Student: The target is a rhodanese-like domain-containing protein from Haloferax, with this sequence: MDSEISPEKVAERLDSDDPPLVVDVSTPPEFALKHIPGSLNVPLSDLYSHLDRLSEADHIVTVCPRGEASLQAVRLLSAYEGTNDATIESMAGGLDAWDGPLESDADD

The starting minibinder is: SRERLRRLLILLEIYAEISRDPKNIYGVVSFAVRQVPEENKPLFLEYREIVKNSDDPYKAFLLLIKKIEKILN

Co-folded model of the target and the binder:
Amino acid sequence: MDSEISPEKVAERLDSDDPPLVVDVSTPPEFALKHIPGSLNVPLSDLYSHLDRLSEADHIVTVCPRGEASLQAVRLLSAYEGTNDATIESMAGGLDAWDGPLESDADD
Amino acid sequence: SRERLRRLLILLEIYAEISRDPKNIYGVVSFAVRQVPEENKPLFLEYREIVKNSDDPYKAFLLLIKKIEKILN
């Protein structure tokens, strides 16, 4: 069963005392265009090389533009023994469904 | 251990679905060499070289996956 979390719930968790680590698996140009503030860009194709960085997180939310690539990221993180005891969830609908704050690296 | 090899197989299978890019395939196999139990390392080293030198690195990658599956059966 796929582990998904609604954008509304993600926003709620980000305002909590123990927010999740948001891992955005978008390509670097997609990330620069828009992303949730504080998110870490780790493109899906390169995620294997960053797994050790993520091993200390207790709760990881994966994000991409439409919510598809981020489900594959859940599968990868759930298979890796360094991250498999964390709560790992994909934001349903991706950034297309996100109504919360966004940052852009391109300009104001 | 056998469980570590099983988890690594799952990771390789996911990447077989995600990417056919030869450079990505080589990178994933190289990562796997560093993660695999010592008794299985020679197989992964062999396939790292095959992927590097092959006209069809994706096919070589799938053959590695099949060999791991046989070990785990």

Tutor: All structures and binding changes here are computed predictions, and none has been checked by experiment.

Student: The first swap is I14→W, in the binder's first helix, where the isoleucine rests against the target's R75 and L76. What happens?

Tutor: The modelled interface deteriorates sharply, and the binder no longer has a reliable placement on the target. Tryptophan's double ring is probably too large for the space beside those residues.

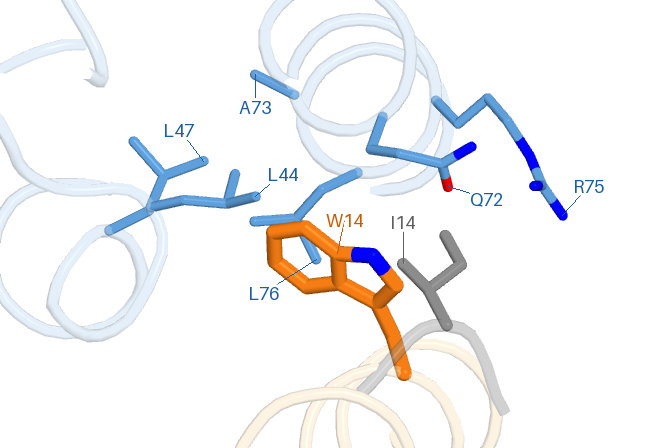
I14→W near target Q72, R75 and L76, with the old side chain in gray, the new one in orange and target residues in blue. Each close-up shows one of several predicted models, with close polar atoms joined by dashes; the text follows the consensus of the predictions, so the two can differ.

Student: Back on the starting design, what about N24→L with G27→V in the second helix? N24 hydrogen-bonds to the backbone of target S45, and G27 just grazes target Y48.

Tutor: The pair is predicted to impair binding severely. No trustworthy bound structure emerges. Leucine's side chain cannot make the hydrogen bond, and valine adds bulk near Y48, but this step cannot separate the effects.

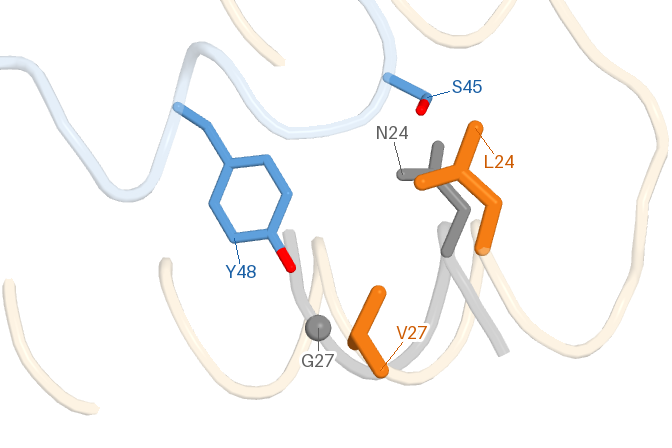
N24→L and G27→V beside target S45 and Y48.

Student: And I14→D, at the position lying against target R75 and L76?

Tutor: Predicted binding is far worse, with the binder's position left uncertain. Aspartate might seem a partner for R75, but it probably loses nonpolar packing and puts a charge against L76, where shedding water is costly.

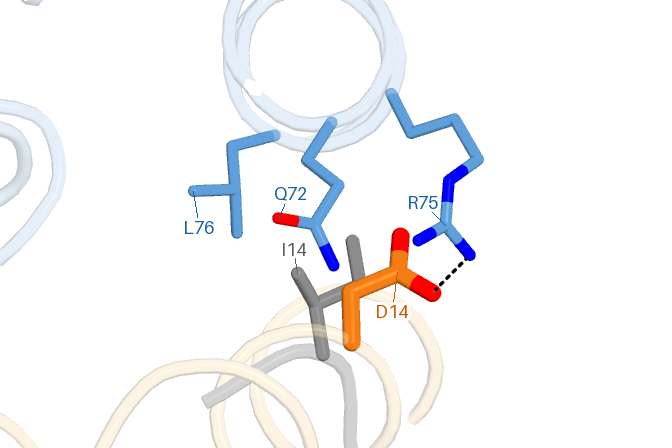
I14→D with target Q72, R75 and L76.

Student: Binder Y15 hydrogen-bonds to the target backbone at L44 and Y48, and nestles against S45, Y48 and L76. How does Y15→E fare?

Tutor: It is predicted to impair binding greatly, and no convincing complex forms in the model. Glutamate has neither the ring nor the hydroxyl donor, so it likely gives up packing and hydrogen bonding together.

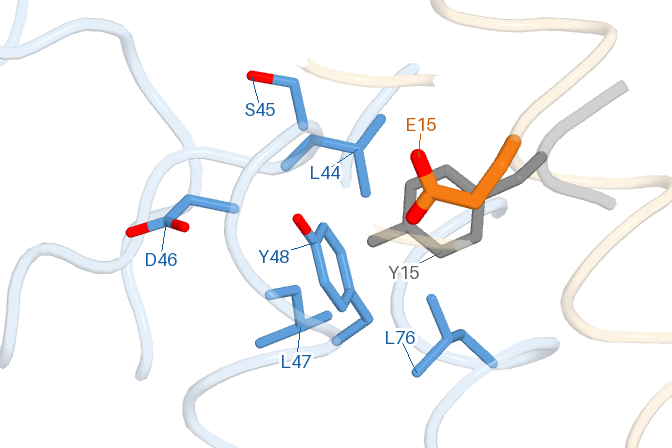
Y15→E among target L44, S45, Y48 and L76.

Student: This step pairs R7→I with F31→Y. Binder R7 brushes target S78, A79, E81 and N84, while F31 sits against target Y48, L51 and Y80.

Tutor: The modelled interface deteriorates, and the new contacts are too uncertain to read. The added hydroxyl may fit poorly in that nonpolar patch, or losing a positive charge near E81 may matter. Either swap could be responsible.

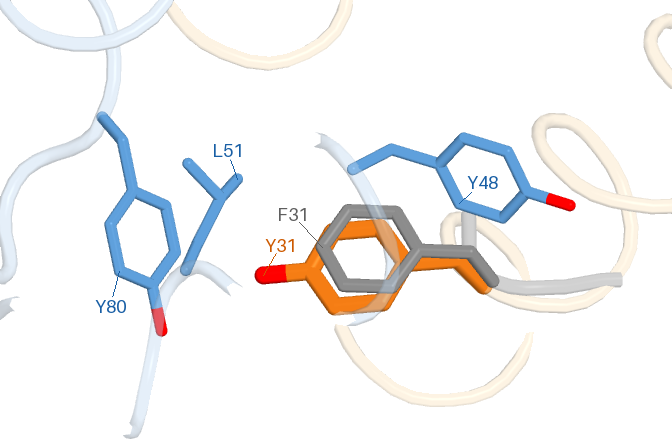
F31→Y near target Y48, L51 and Y80, with the variant laid onto the earlier design's pose.

Student: What of E17→S with V28→A? Binder E17 forms a salt bridge with target R75, and V28 leans on target Y48.

Tutor: Together they bring a large drop in predicted binding, with no dependable docking arrangement. The shorter side chains presumably sacrifice both a charge pair and some nonpolar contact, though their shares are unknown.

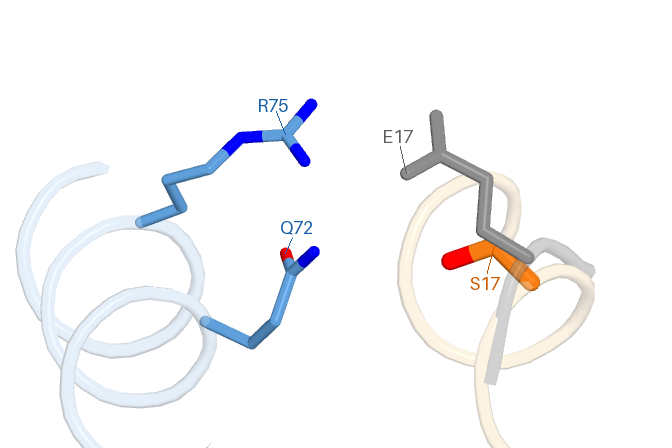
E17→S beside target Q72 and R75.

Student: Suppose G27→V comes alone, where the glycine skims target Y48?

Tutor: The modelled interface deteriorates badly, and the binder cannot be placed with confidence. So this swap is harmful even without N24→L. Having no side chain probably lets glycine bring the helix close to Y48, whereas valine would crowd the ring.

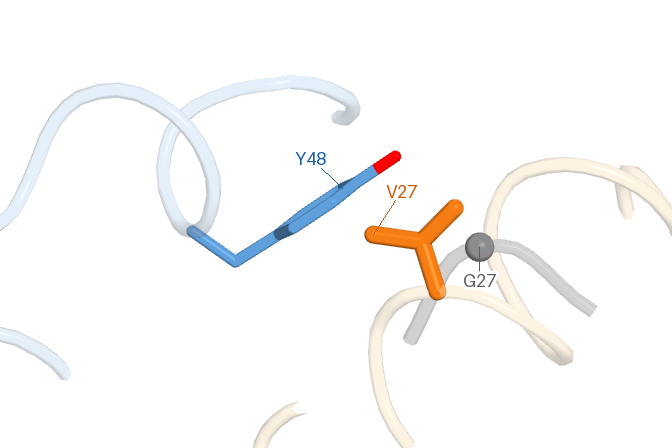
G27→V next to target Y48.

Student: Still on the starting design, what does I14→V do to the contact with target R75 and L76?

Tutor: The modelled interface improves. Valine keeps both partners and also touches target Q72. It is nonpolar and branched like isoleucine but one carbon smaller, which may let the helix settle more comfortably. This becomes the best design so far.

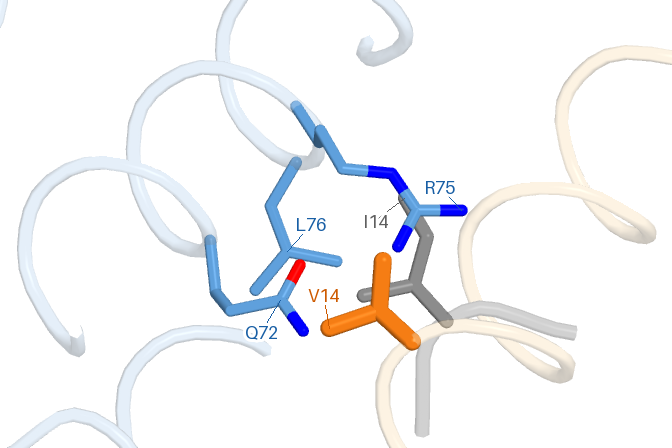
I14→V with target Q72, R75 and L76.

Student: With V14 carried forward, how about N24→T, replacing the asparagine that hydrogen-bonds to the backbone of target S45?

Tutor: Predicted binding is essentially unchanged. Threonine makes only glancing contact with target S45 and Y48, which suggests that the hydrogen bond contributes little, perhaps because water can substitute for it. The swap is not kept at this step.

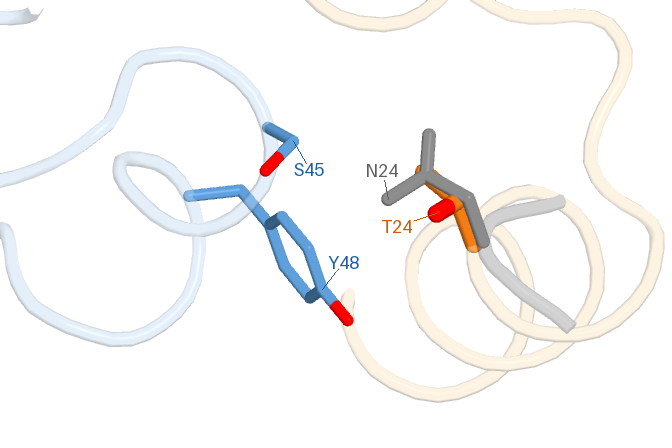
N24→T beside target S45 and Y48.

Student: Binder L11, in the first helix, touches target L76. What follows from L11→I?

Tutor: It is predicted to improve binding. Isoleucine reaches target A79 and Y80 as well as L76. Elsewhere, binder F31 regains its starting contacts with target L51 and Y80, while binder N24 loses its hydrogen bond. Branching nearer the backbone seems to match this nonpolar surface better. The best design so far now carries I11 and V14.

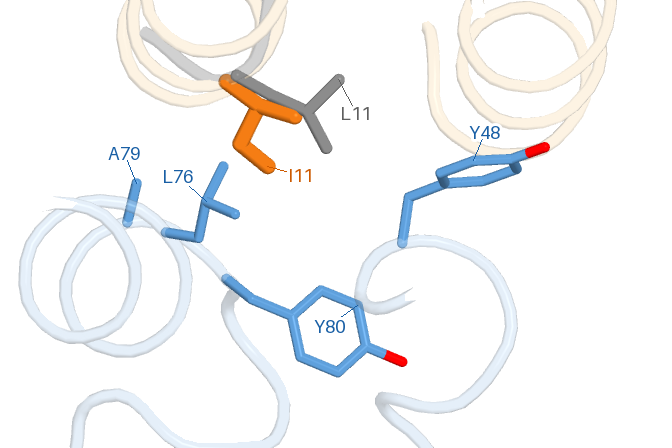
L11→I among target Y48, L76, A79 and Y80.

Student: Next come V14→I and V51→N. Binder V14 rests on target R75 and L76, and binder V51, in the third helix, has no lasting target contact.

Tutor: The modelled interface deteriorates sharply. Isoleucine touches the same residues, but binder E17 loses a hydrogen bond it has been making to target Q72. That fits the earlier preference for valine, yet asparagine, a poor helix former, could also unsettle the binder's fold. The blame cannot be assigned to one swap.

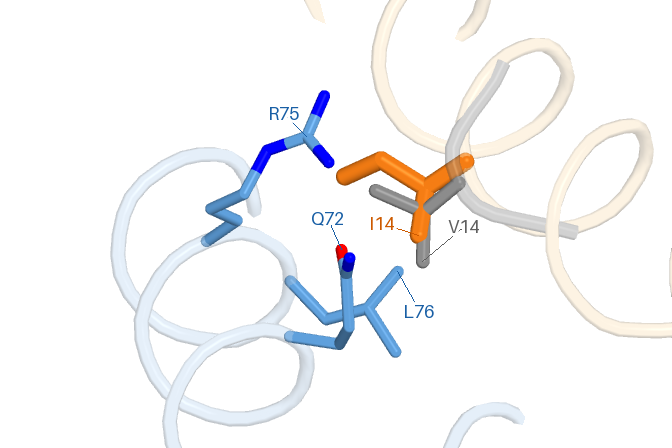
V14→I with target Q72, R75 and L76.

Student: What about V28→L, where the binder's valine meets target Y48?

Tutor: That is predicted to impair binding. Leucine still lies against Y48, so the contacts alone do not explain it. The longer side chain may simply fit less neatly against the ring.

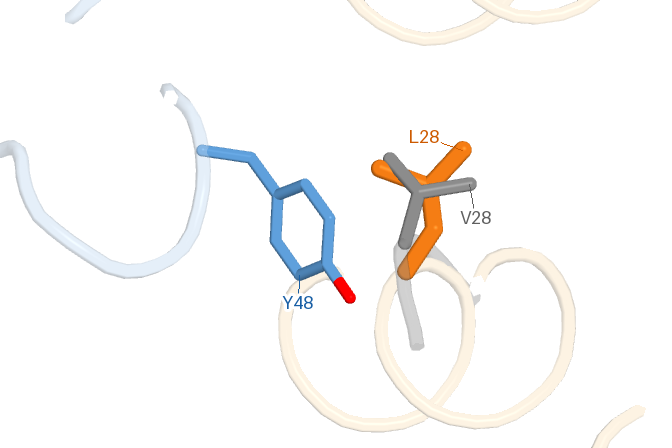
V28→L next to target Y48.

Student: And L45→E? This leucine is in the binder's third helix and makes no consistent contact with the target.

Tutor: The modelled interface holds about steady. Glutamate does not engage the target either, which is probably why it matters so little. The best design so far keeps its leucine.

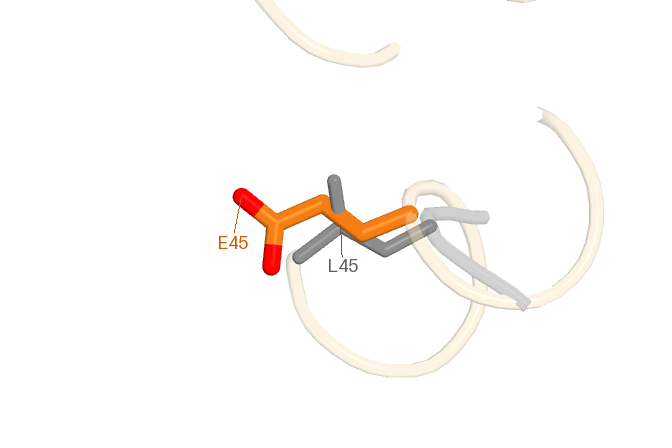
L45→E on the binder, with no target residue close enough to be drawn.

Student: Binder I11 sits against target L76, A79 and Y80. How does I11→H turn out?

Tutor: Predicted binding falls steeply. Histidine still touches L76 and Y80 and even hydrogen-bonds to the L76 backbone, but the A79 contact goes, as does a salt bridge between binder R4 and target E81. A new hydrogen bond apparently cannot pay for putting a flat, polar ring where a branched hydrocarbon fits.

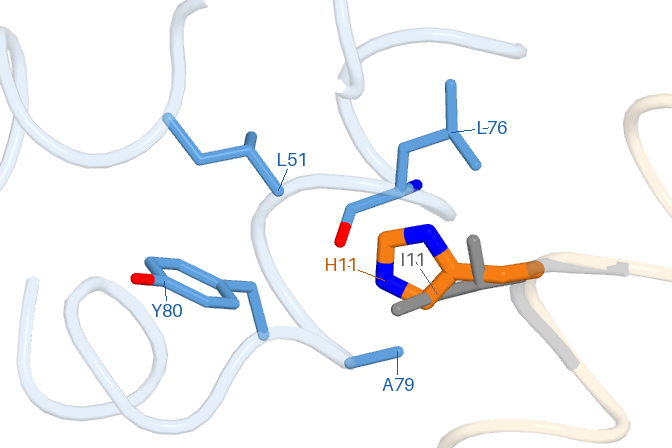
I11→H among target L51, L76, A79 and Y80.

Student: Its neighbour I10 rests on target A79. What does I10→Y do?

Tutor: The modelled interface deteriorates greatly. Tyrosine keeps the A79 contact and both lies against and hydrogen-bonds to target R75, while binder E17 loses its bond to target Q72. The large ring may disturb the polar arrangement around R75, so extra contacts need not mean a better fit.

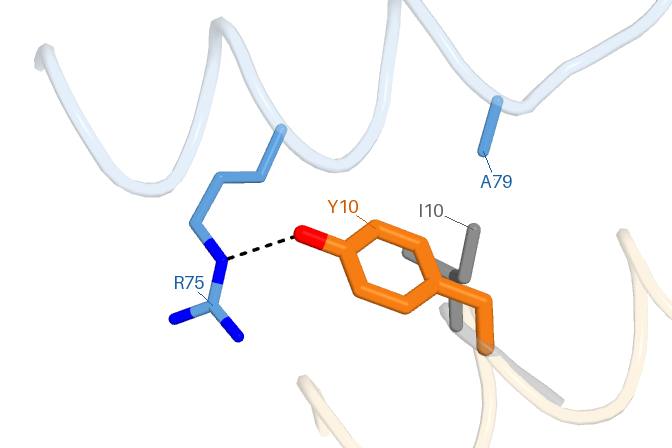
I10→Y beside target R75 and A79.

Student: How about V14→N, at the valine touching target R75 and L76?

Tutor: It is predicted to impair binding severely. Asparagine retains those neighbours, and binder I18 picks up contact with target S45, but binder E17 loses both its hydrogen bond to Q72 and its salt bridge to R75. A polar amide probably suits this spot poorly and disrupts the pairing next door.

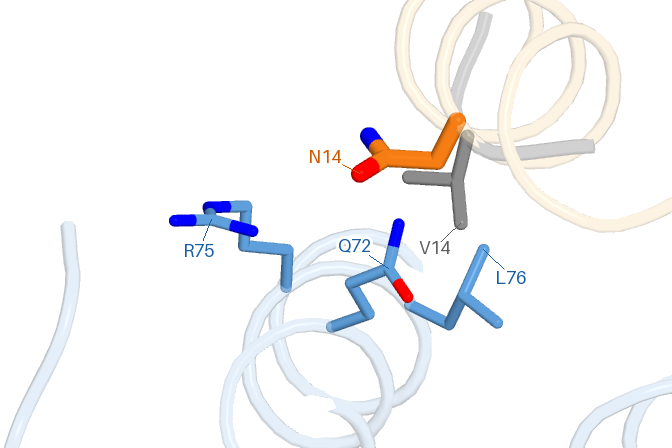
V14→N with target Q72, R75 and L76.

Student: And I11→T, replacing the isoleucine that spans target L76, A79 and Y80?

Tutor: Here the modelled interface deteriorates. Threonine reaches only L76, although binder N24 recovers its hydrogen bond to the backbone of target S45. Threonine branches like isoleucine but is shorter and more polar, so branching alone seems insufficient.

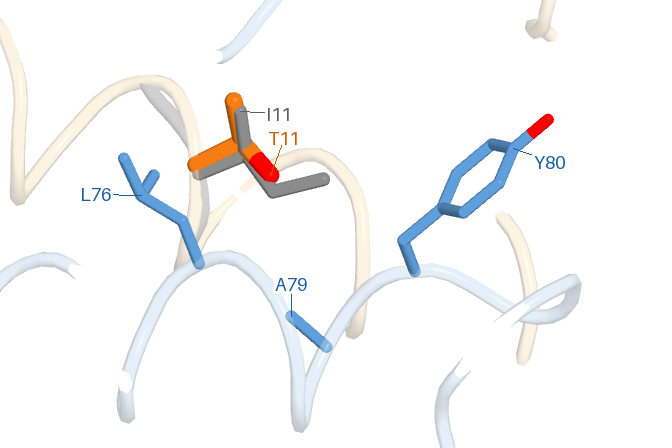
I11→T near target L76, A79 and Y80.

Student: What if N24→T and L45→E come together? In the best design so far, N24 only brushes target S45 and Y48, and binder L45 has no stable target contact.

Tutor: The combination is predicted to improve binding. T24 touches the same residues just as lightly, and E45 still does not engage the target, so the contacts offer no explanation. Each swap was about neutral alone, though N24→T was tried before I11 was in place, and neither can take sole credit. Both join the best design so far.

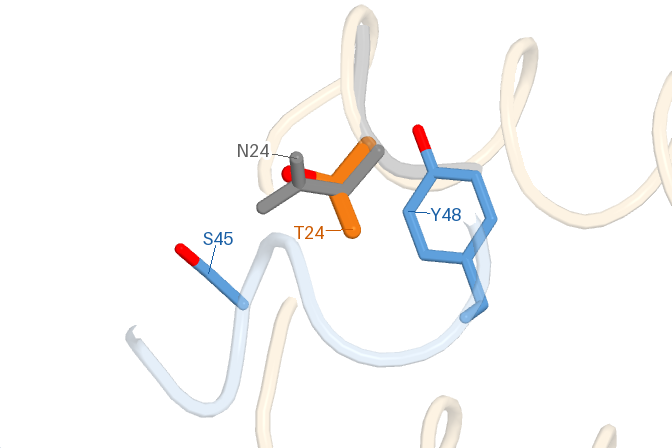
N24→T beside target S45 and Y48.

Student: Then there is V14→H with Y15→R. Binder V14 meets target R75 and L76. Binder Y15 now hydrogen-bonds to the target backbone at L44, L47 and Y48, and lies against S45, Y48 and L76.

Tutor: The modelled interface deteriorates drastically, leaving no credible bound arrangement. Histidine is probably too bulky and polar for position 14, and flexible, charged arginine is a poor stand-in for tyrosine. Both readings fit earlier steps, but neither swap is isolated here, and neither is kept.

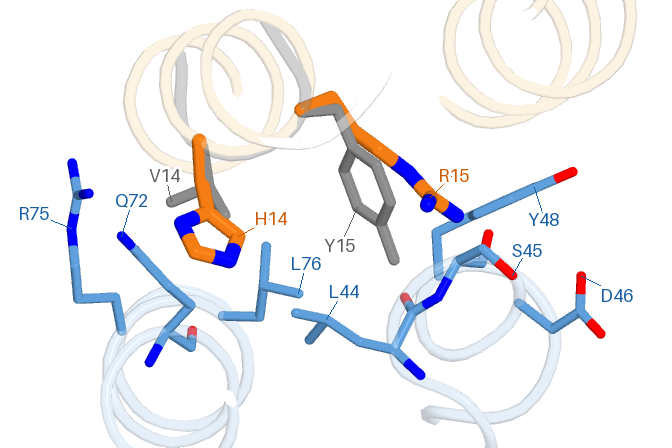
V14→H and Y15→R near target L44, Y48, R75 and L76, with the variant laid onto the earlier design's pose.

Student: Which design is best overall?

Tutor: The one carrying L11→I, I14→V, N24→T and L45→E. Its interface is modelled with confidence, and it is predicted to bind far better than the start. Its sequence is: SRERLRRLLIILEVYAEISRDPKTIYGVVSFAVRQVPEENKPLFEEYREIVKNSDDPYKAFLLLIKKIEKILN

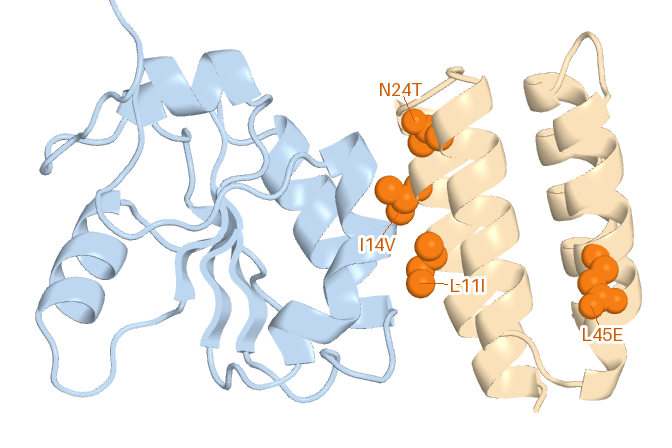
The whole final complex, with the target in pale blue, the binder in pale orange and side chains that differ from the start as orange spheres.

Student: So what does this target want from a binder?

Tutor: The predictions favor closely fitted nonpolar side chains along the binder's first helix. I10 covers target A79, I11 spans L76, A79 and Y80, and V14 sits against R75 and L76. Shape matters: isoleucine beats leucine at 11, while valine beats isoleucine at 14. Binder I18 also rests on target L44, though no swap tests it.

They also favor keeping tyrosine at binder position 15, to combine ring packing with hydrogen bonds to the target backbone. Binder E17 pairs with target Q72 and R75, and several poor variants lose those bonds in part or in full. On the second helix, G27 appears to leave room for target Y48, compact V28 leans on it, and aromatic F31 covers Y48, L51 and Y80. The case for E17 and F31 is less direct, since neither is swapped alone.

The predictions argue against added bulk at binder positions 10, 14, 27 and 28, polar side chains at 11 and 14, and a charged replacement for Y15. Around this largely nonpolar site, they favor preserving a snug fit over gaining a hydrogen bond at its expense.